Tuning a nanobody against an HNH endonuclease

The surface this nanobody covers on its target, an HNH endonuclease, centres on a helix that carries both hydrophobic and acidic side chains. It extends over the loop after that helix and onto a charged stretch of a second helix.

Target sequence: MKEDKAGKGAVRWADVIEITAVNLANKARATVASSNGQQVSRTVKNKDLRFAPADDFKKYIEALIKDQEGRCAITGIEMQHFGREDDPQLLCSLDRIDSDGHYEPGNLQIVCRFVNRWKSDTKDDEFRRLVALVRCAGDPG

Starting nanobody: QLQLVESGGGLVQAGGSMRLSCAASRNIRFLSMGWHRQAPGKQRELVAKILTTLIIYADSVKGRFTISRDNTKNTVYLQMNSLKVEDTAVYYCAALDFSSLETYWGQGTQVTVSS

Here is the predicted structure of the unmutated complex.
Amino acid sequence: MKEDKAGKGAVRWADVIEITAVNLANKARATVASSNGQQVSRTVKNKDLRFAPADDFKKYIEALIKDQEGRCAITGIEMQHFGREDDPQLLCSLDRIDSDGHYEPGNLQIVCRFVNRWKSDTKDDEFRRLVALVRCAGDPG
Amino acid sequence: QLQLVESGGGLVQAGGSMRLSCAASRNIRFLSMGWHRQAPGKQRELVAKILTTLIIYADSVKGRFTISRDNTKNTVYLQMNSLKVEDTAVYYCAALDFSSLETYWGQGTQVTVSS
Repeated sequence: MKEDKAGKGAVRWADVIEITAVNLANKARATVASSNGQQVSRTVKNKDLRFAPADDFKKYIEALIKDQEGRCAITGIEMQHFGREDDPQLLCSLDRIDSDGHYEPGNLQIVCRFVNRWKSDTKDDEFRRLVALVRCAGDPG
Repeated sequence: QLQLVESGGGLVQAGGSMRLSCAASRNIRFLSMGWHRQAPGKQRELVAKILTTLIIYADSVKGRFTISRDNTKNTVYLQMNSLKVEDTAVYYCAALDFSSLETYWGQGTQVTVSS
């Protein structure tokens, strides 16, 4: 990585990604712990964390951030990292692609915080359609 | 196991166009897929990568190359326009399987751009 968003040479990009991944993993664990039994009317009564060793979840999130090159999976906006952000709405946020599913391989992406809040439990394909409509409505041509 | 088969390479004159294809042996919907290239004596480098709608290009190919995919055919494409001699390389299709964190590579297809 040629450029360091943390400024002059004091903090490595890999360390920034790891701190973000730990933060996101902890937030997901808290969500899973609090969701037990709350959604009786849905087909999934509990959200699960489907990563056998706990360290695998953090490593998976690190892999997502690296593969996405630090950009939001839906908008492509460059995301910011916990403790280093200028705009909290651009912080990394962990999104389940299918919001009725689990925290598991194949069902996760990293998006900006404001995108995650906007998407909520909307299906991923429908949300992407709505984003496209917003882009087109603001365009004079 | 995931198998990736590249096709479409060959010889092309500078300024010309070429399309590469990469057929996957299983559903690519939830894979991160892309193209890398390796010129003689150089390290393999990312050319383009596509997730759902997020697309990433190397700076050296922006505006000239376009990556796309067809989930119904389990195929990823690389359209290469305005080719330059420095684009000469073996082009590899790559896929990252997030369930295993393993990267899979195709055998490569040679692209040669003549001046």

All structures and binding effects here are inferred by computation rather than observed. Numbering is sequential along each chain and follows no antibody scheme. Each step makes replacements in the parent sequence, meaning the best nanobody so far.

1. Leu96 to Tyr replaces a CDR3 side chain that rests against target Asp67. Against the target, the Tyr96 form is predicted to perform on a par with the parent sequence, so leucine stays. The tyrosine lies against target Ala63 instead, while binder Leu101 loses touch with target Tyr60. Gains and losses around the interface probably cancel.

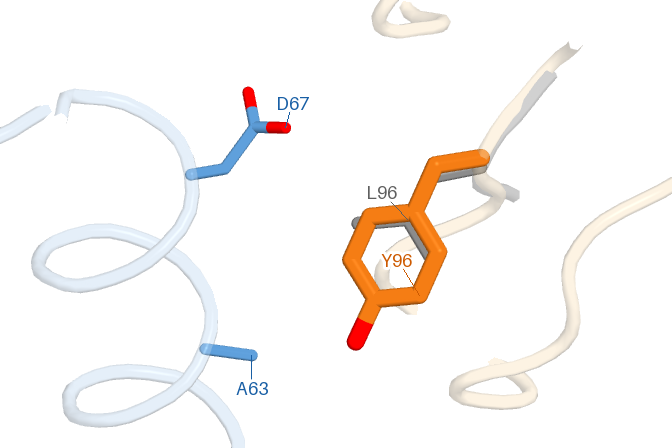
Leu96 to Tyr, with the old side chain in gray, the new one in orange, and target Ala63 and Asp67 in blue. These views use one predicted model apiece and draw its polar contacts as dashes; a bond that most other predictions lack is treated as absent in the text.

2. Thr52 to His changes a CDR2 residue that leans on target Arg128. The predicted binding outlook is positive, and His52 joins the parent sequence. Histidine keeps the Arg128 contact and adds a hydrogen bond to target Asp125, probably because its ring carries a donor farther than threonine can. In CDR3, the Phe98 backbone gains a hydrogen bond to target Tyr60, and Leu101 reaches target Ala63.

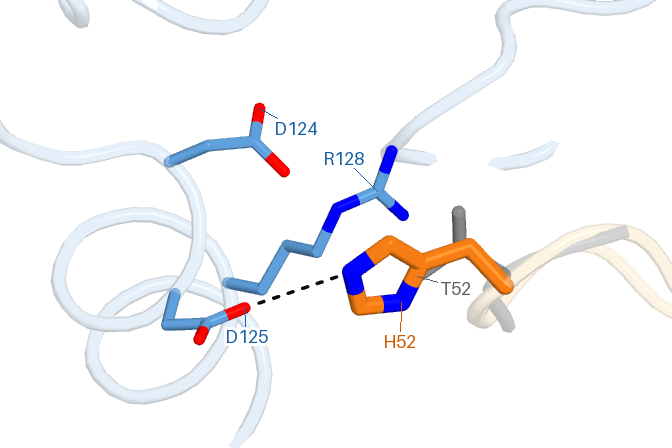
Thr52 to His beside target Asp124, Asp125 and Arg128.

3. Thr53 to Arg replaces a hydrogen-bonding partner of target Arg128. In the model, this CDR2 replacement strongly disfavors binding, and it is set aside. The arginine forms a salt bridge with target Asp125 but also lies against the positively charged Arg128. The pose shifts, and the binder loses the Arg29 salt bridge to Asp125, the His52 contact with Arg128 and the Phe98 backbone hydrogen bond. In this background, the rearrangement seems to cost more than the new bridge returns.

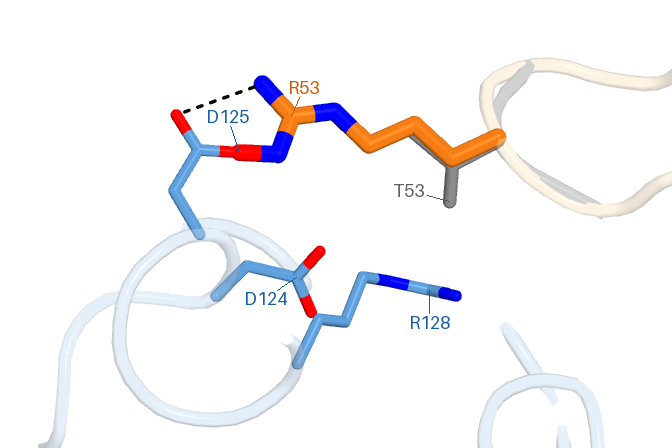
Thr53 to Arg near target Asp124, Asp125 and Arg128, with the old binder laid onto the new pose.

4. Leu101 to Gly alters a CDR3 residue that sits against target Tyr60 and Ala63. The variant's predicted engagement with the target fades sharply, so leucine stays. Glycine makes no lasting contact, and the Phe98 backbone hydrogen bond to Tyr60 goes too. Lost hydrophobic cover and a floppier loop are both plausible causes.

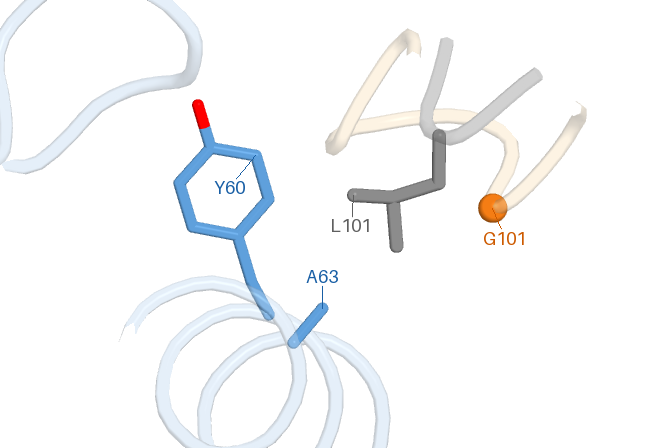
Leu101 to Gly beside target Tyr60 and Ala63.

5. Arg29 to Tyr comes with Lys49 to Arg. Arg29, in CDR1, pairs with target Asp125. Lys49, in CDR2, forms salt bridges with target Asp67 and Glu69 and hydrogen-bonds to the Asp67 backbone. Modelled binding is far worse than that of the parent sequence, and neither replacement is kept. The variant has no reliable bound position, so its contacts cannot be read. Tyrosine gives up a charge pair and arginine may not fit where lysine does, but the effects cannot be separated.

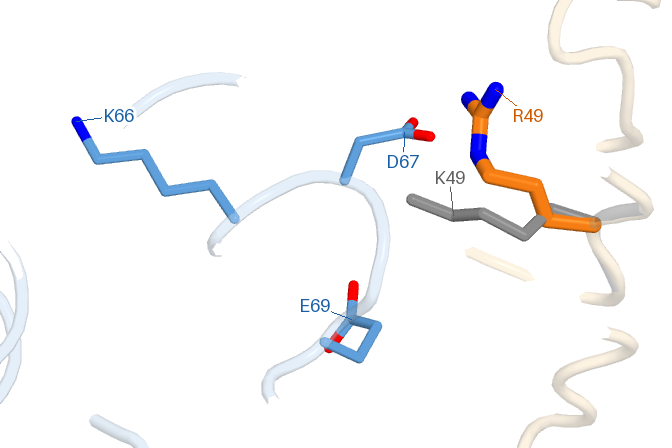
Lys49 to Arg near target Lys66, Asp67 and Glu69, with the variant laid onto the parent's pose.

6. His52 to Gln and Leu101 to Trp change the residue touching target Asp125 and Arg128 and the one touching target Tyr60 and Ala63. The computed effect is a much looser hold, and both are dropped. No dependable complex emerges. Tryptophan may be too bulky against the helix, or glutamine may be a poor substitute for the histidine ring.

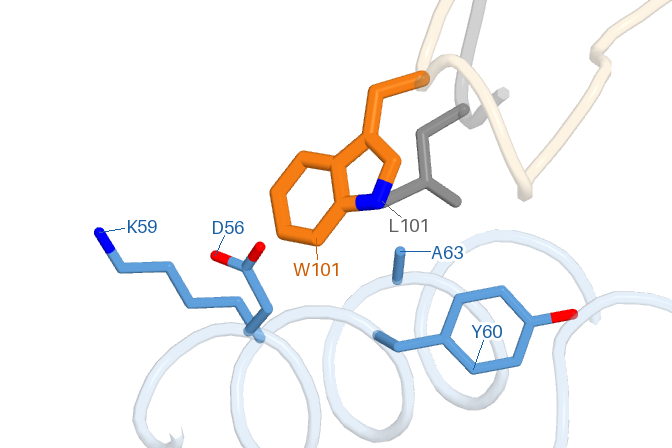
Leu101 to Trp among target Asp56, Lys59, Tyr60 and Ala63.

7. Thr53 to Ile is paired with Phe98 to Pro. Thr53 hydrogen-bonds to target Arg128, while Phe98 lies across target Tyr60, Ala63, Leu64 and Asp67. This form is predicted to perform far worse than the parent sequence and is discarded. Its placement on the target is uncertain. Isoleucine lacks the hydroxyl, and proline removes a broad side chain while constraining the backbone, so either could be responsible.

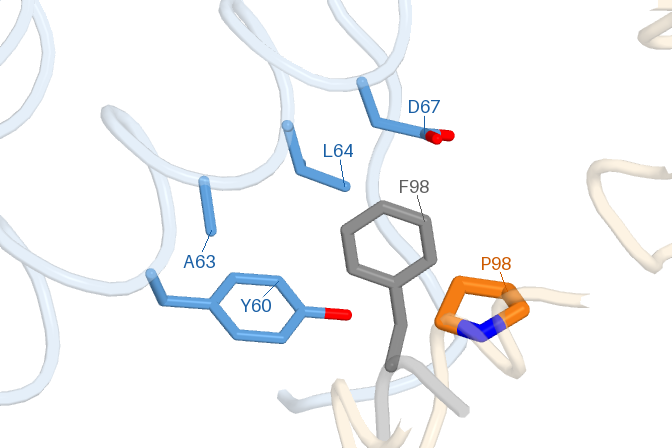
Phe98 to Pro beside target Tyr60, Ala63, Leu64 and Asp67.

8. Thr53 to Ile now comes with Leu101 to Lys, affecting the hydrogen bond to target Arg128 and the contact with target Tyr60 and Ala63. The predicted binding outlook is strongly negative, and the parent sequence stands. The model cannot settle on a bound arrangement. A charge on a hydrophobic patch is a likely liability, though Ile53, shared with step 7, may also contribute.

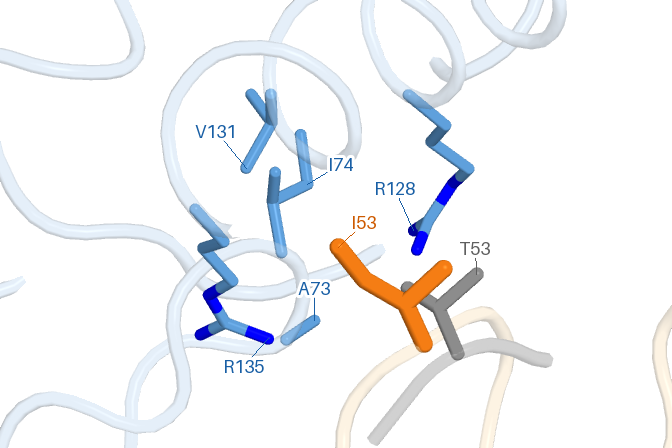
Thr53 to Ile among target Ala73, Ile74, Arg128, Val131 and Arg135.

9. Leu96 to Asn returns to the CDR3 position next to target Asp67. This replacement is computed to disfavor binding heavily, so Leu96 remains. There is no trustworthy pose to inspect. Since tyrosine is tolerated here, the position may need a large, mostly nonpolar side chain, perhaps to support the shape of CDR3.

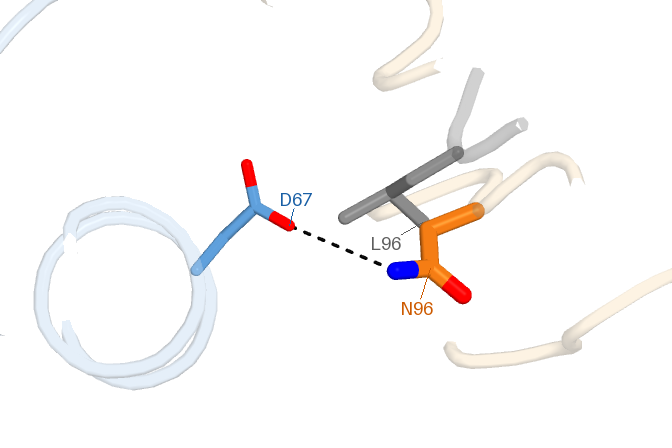
Leu96 to Asn beside target Asp67.

10. This step combines His52 to Asp, Phe98 to Leu, Ser99 to Asn and Leu101 to Phe. His52 meets target Asp125 and Arg128, Phe98 and Leu101 cover the helix around target Tyr60 and Ala63, and Ser99 grazes target Pro105. The variant's expected engagement falls steeply, and nothing is carried forward. The nanobody cannot be placed with any certainty. Aspartate facing target Asp125 could be repelled, but no single replacement can be blamed.

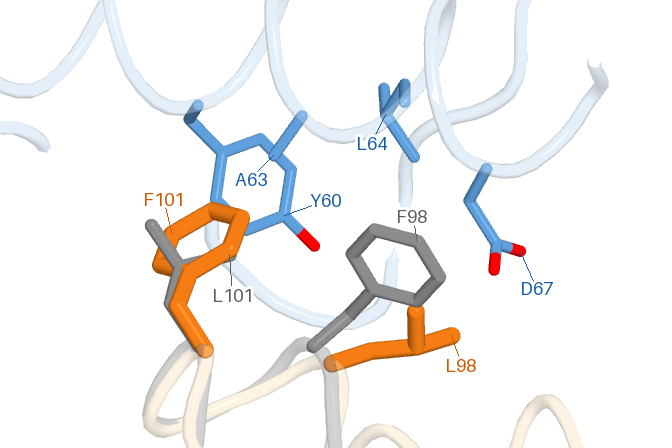
Phe98 to Leu and Leu101 to Phe near target Tyr60, Ala63, Leu64 and Asp67, with the variant laid onto the parent's pose.

11. Ser32 to Lys and His52 to Arg replace the hydrogen-bonding partners of target Asp67 and Asp125, respectively. Predicted binding is much worse than that of the parent sequence, and both are dropped. No convincing pose is found. Positive charges look complementary to those aspartates, but the long side chains may not fit, and Arg52 could also be repelled by target Arg128.

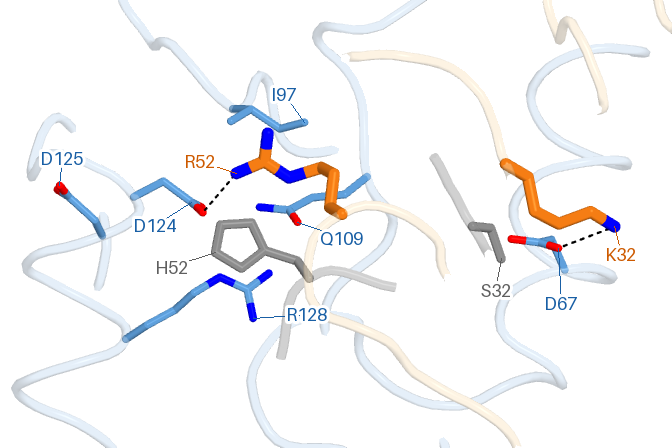
His52 to Arg and Ser32 to Lys with target Asp67, Ile97, Gln109, Asp124, Asp125 and Arg128.

12. Arg29 to Ile, His52 to Asp, Thr53 to Asn and Ile56 to Asp arrive together. The first three old residues engage the patch formed by target Asp125 and Arg128, and Ile56 rests on target Gln68 and Glu69. The modelled hold is far looser, so the set is rejected. The bound geometry is unresolved. Removing a positive charge and adding negative ones probably suits this acid-rich surface poorly.

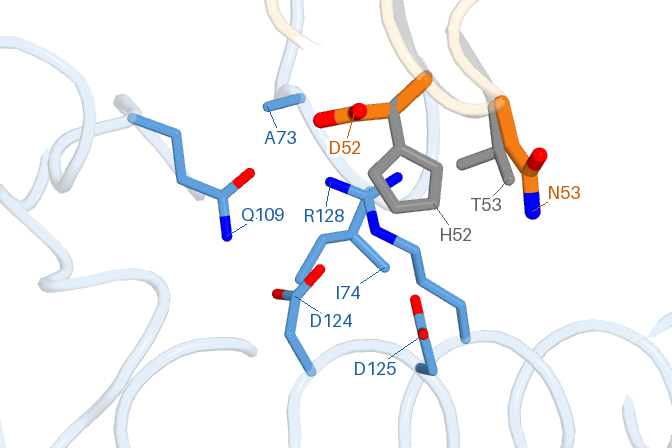
His52 to Asp and Thr53 to Asn near target Ala73, Asp124, Asp125 and Arg128, with the variant laid onto the parent's pose.

13. Ser32 to Asp and His52 to Gln again change the residues that hydrogen-bond to target Asp67 and Asp125. This form is expected to perform far worse than the parent sequence and is not kept. It has no well-defined position on the target. Asp32 would plausibly repel target Asp67, although Gln52, also present in step 6, could share the blame.

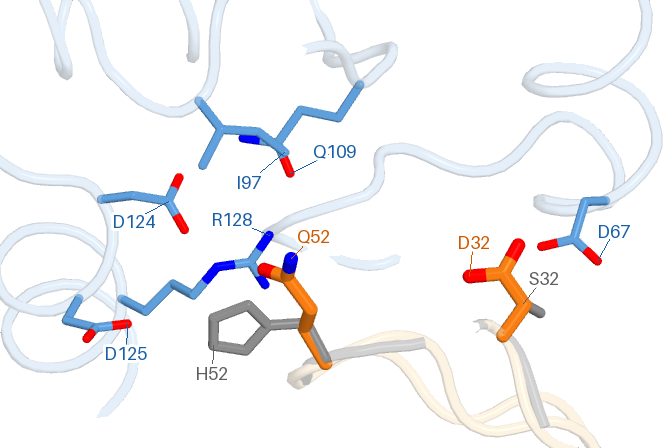
His52 to Gln and Ser32 to Asp near target Asp67, Asp124, Asp125 and Arg128, with the variant laid onto the parent's pose.

14. Thr53 to Arg is combined with Phe98 to Leu. Thr53 bonds to target Arg128, and Phe98 covers target Tyr60, Ala63, Leu64 and Asp67. The predicted binding outlook is positive, and both enter the parent sequence. Leu98 covers the same residues, without the backbone hydrogen bond. Much as in step 3, Arg53 takes over target Asp125 from binder Arg29 while lying against Arg128, binder His52 moves against target Ile97, and binder Phe30 meets target Gly106. Only Leu98 distinguishes this variant from that one, so leucine makes the difference when Arg53 is present. The smaller side chain may sit more comfortably in that arrangement, though the contacts alone do not explain the reversal.

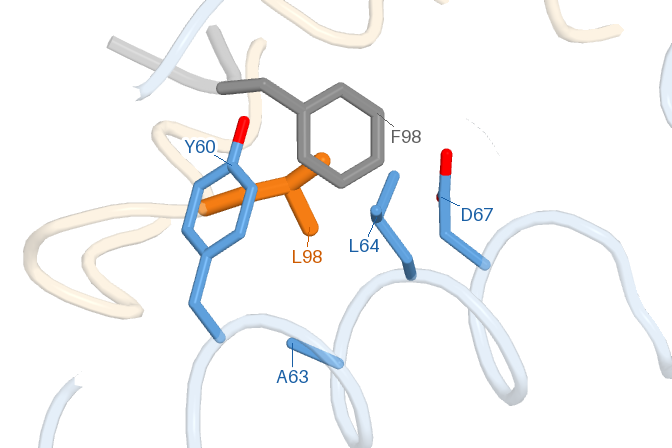
Phe98 to Leu beside target Tyr60, Ala63, Leu64 and Asp67.

15. Phe30 to Tyr adds a hydroxyl to the CDR1 ring that touches target Gly106. The replacement has a roughly neutral influence on predicted binding and is not adopted. Tyrosine makes the same contact, and its hydroxyl apparently finds no useful partner.

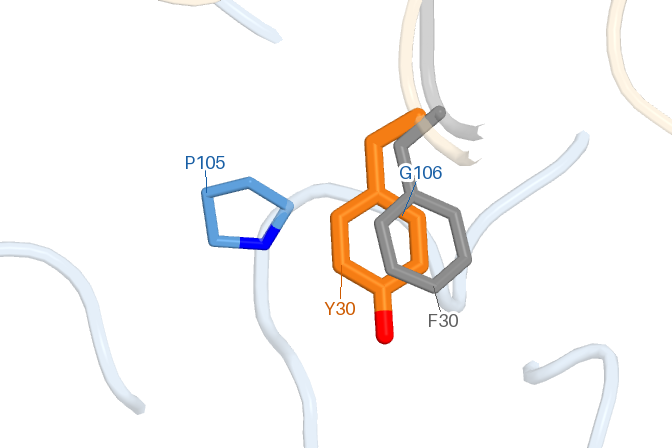
Phe30 to Tyr beside target Pro105 and Gly106.

16. This step makes Arg29 to Lys, Phe30 to Thr, Ile55 to Pro and Ser99 to Leu. In the parent sequence, Arg29 and Ile55 have no stable target contact, Phe30 touches target Gly106, and Ser99 only brushes target Tyr60 and Pro105. The variant's predicted engagement intensifies, and all four are kept. Leu99 nestles against target Phe51, Asp56 and Tyr60, and Thr30 lies on Pro105 and Gly106. Lys29 just skims Gly106, and Pro55 has no consistent partner. The added hydrophobic contact of Leu99 is an appealing explanation, but this step does not isolate it.

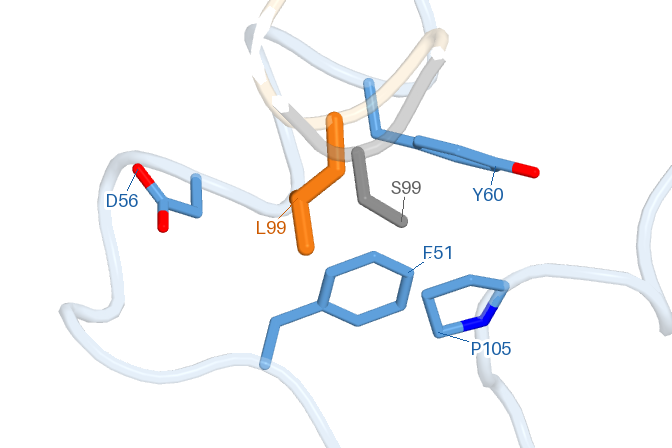
Ser99 to Leu among target Phe51, Asp56, Tyr60 and Pro105.

17. Leu98 to Ala and Leu99 to Ser change the CDR3 pair that spans target Phe51, Asp56, Tyr60, Ala63, Leu64 and Asp67. Computed binding is far worse than that of the parent sequence, so both leucines stay. The model gives no reliable complex. Shrinking both side chains probably strips away the hydrophobic core of the interface. Earlier parents manage with Ser99, which casts suspicion on Ala98 without proving the case.

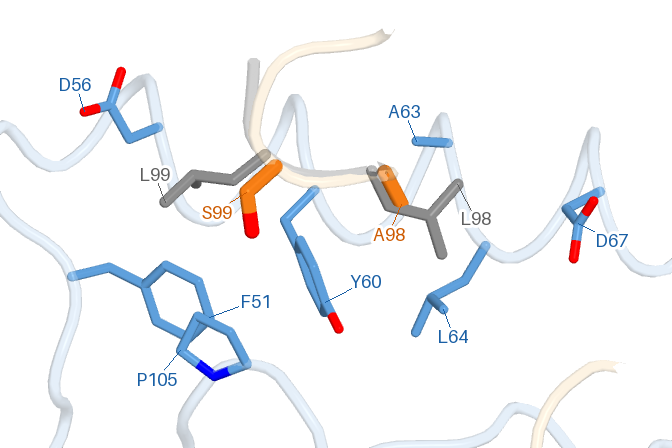
Leu98 to Ala and Leu99 to Ser with target Phe51, Asp56, Tyr60, Ala63, Leu64, Asp67 and Pro105.

18. Ile56 to Glu replaces the CDR2 side chain lying against target Gln68 and Glu69. The predicted effect is a much looser hold, and isoleucine stays. Glutamate gains a salt bridge to target Arg71, but it loses Gln68 and remains against the negatively charged Glu69. Binder His52 also loses the hydrogen bond it makes to target Asp124 in the parent sequence. The new charge pair seems too little to repay those losses.

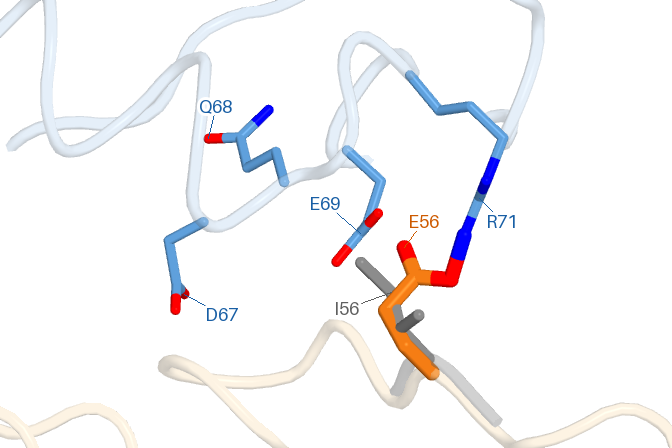
Ile56 to Glu beside target Asp67, Gln68, Glu69 and Arg71.

The best design overall comes from step 16. It carries Arg29 to Lys, Phe30 to Thr, Thr52 to His, Thr53 to Arg, Ile55 to Pro, Phe98 to Leu and Ser99 to Leu. Its interface is modelled with confidence, and it is predicted to bind far better than the starting nanobody.

Final nanobody: QLQLVESGGGLVQAGGSMRLSCAASRNIKTLSMGWHRQAPGKQRELVAKILHRLPIYADSVKGRFTISRDNTKNTVYLQMNSLKVEDTAVYYCAALDLLSLETYWGQGTQVTVSS

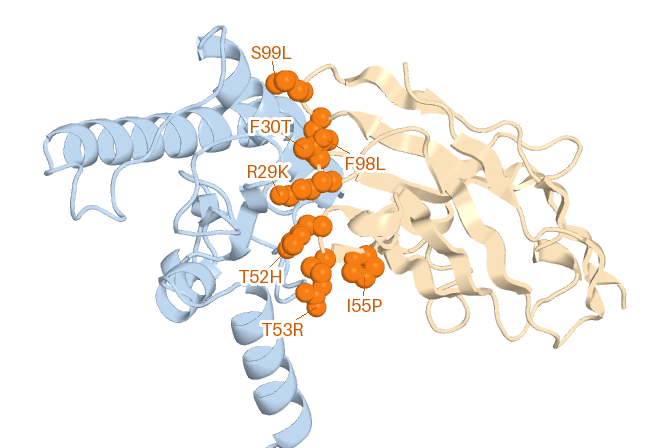
The whole final complex, with the target in pale blue, the binder in pale orange and the side chains that differ from the start as orange spheres.

For this target, the predictions favor a hydrophobic CDR3 over the surface around target Tyr60, with leucines at binder positions 98 and 99. They also favor keeping bulk at binder positions 96 and 101, although neither is among the final design's main contacts. Target Asp67 is met by binder Ser32 and Lys49, a small hydrogen-bonding residue and a positive one. Both look worth keeping, though they are only ever replaced alongside other residues.

In CDR2, the predictions favor His52 near target Asp124 and Asp125, and nonpolar side chains against target Gln68, namely Ile56 and the untested Leu54. Binder Arg53 is favored together with Leu98 and disfavored with Phe98, so those positions should be judged as a pair. The modelled results argue against adding acidic residues near the target's carboxylates, cutting the CDR3 leucines down to small or polar side chains, and trading established contacts for a salt bridge alone.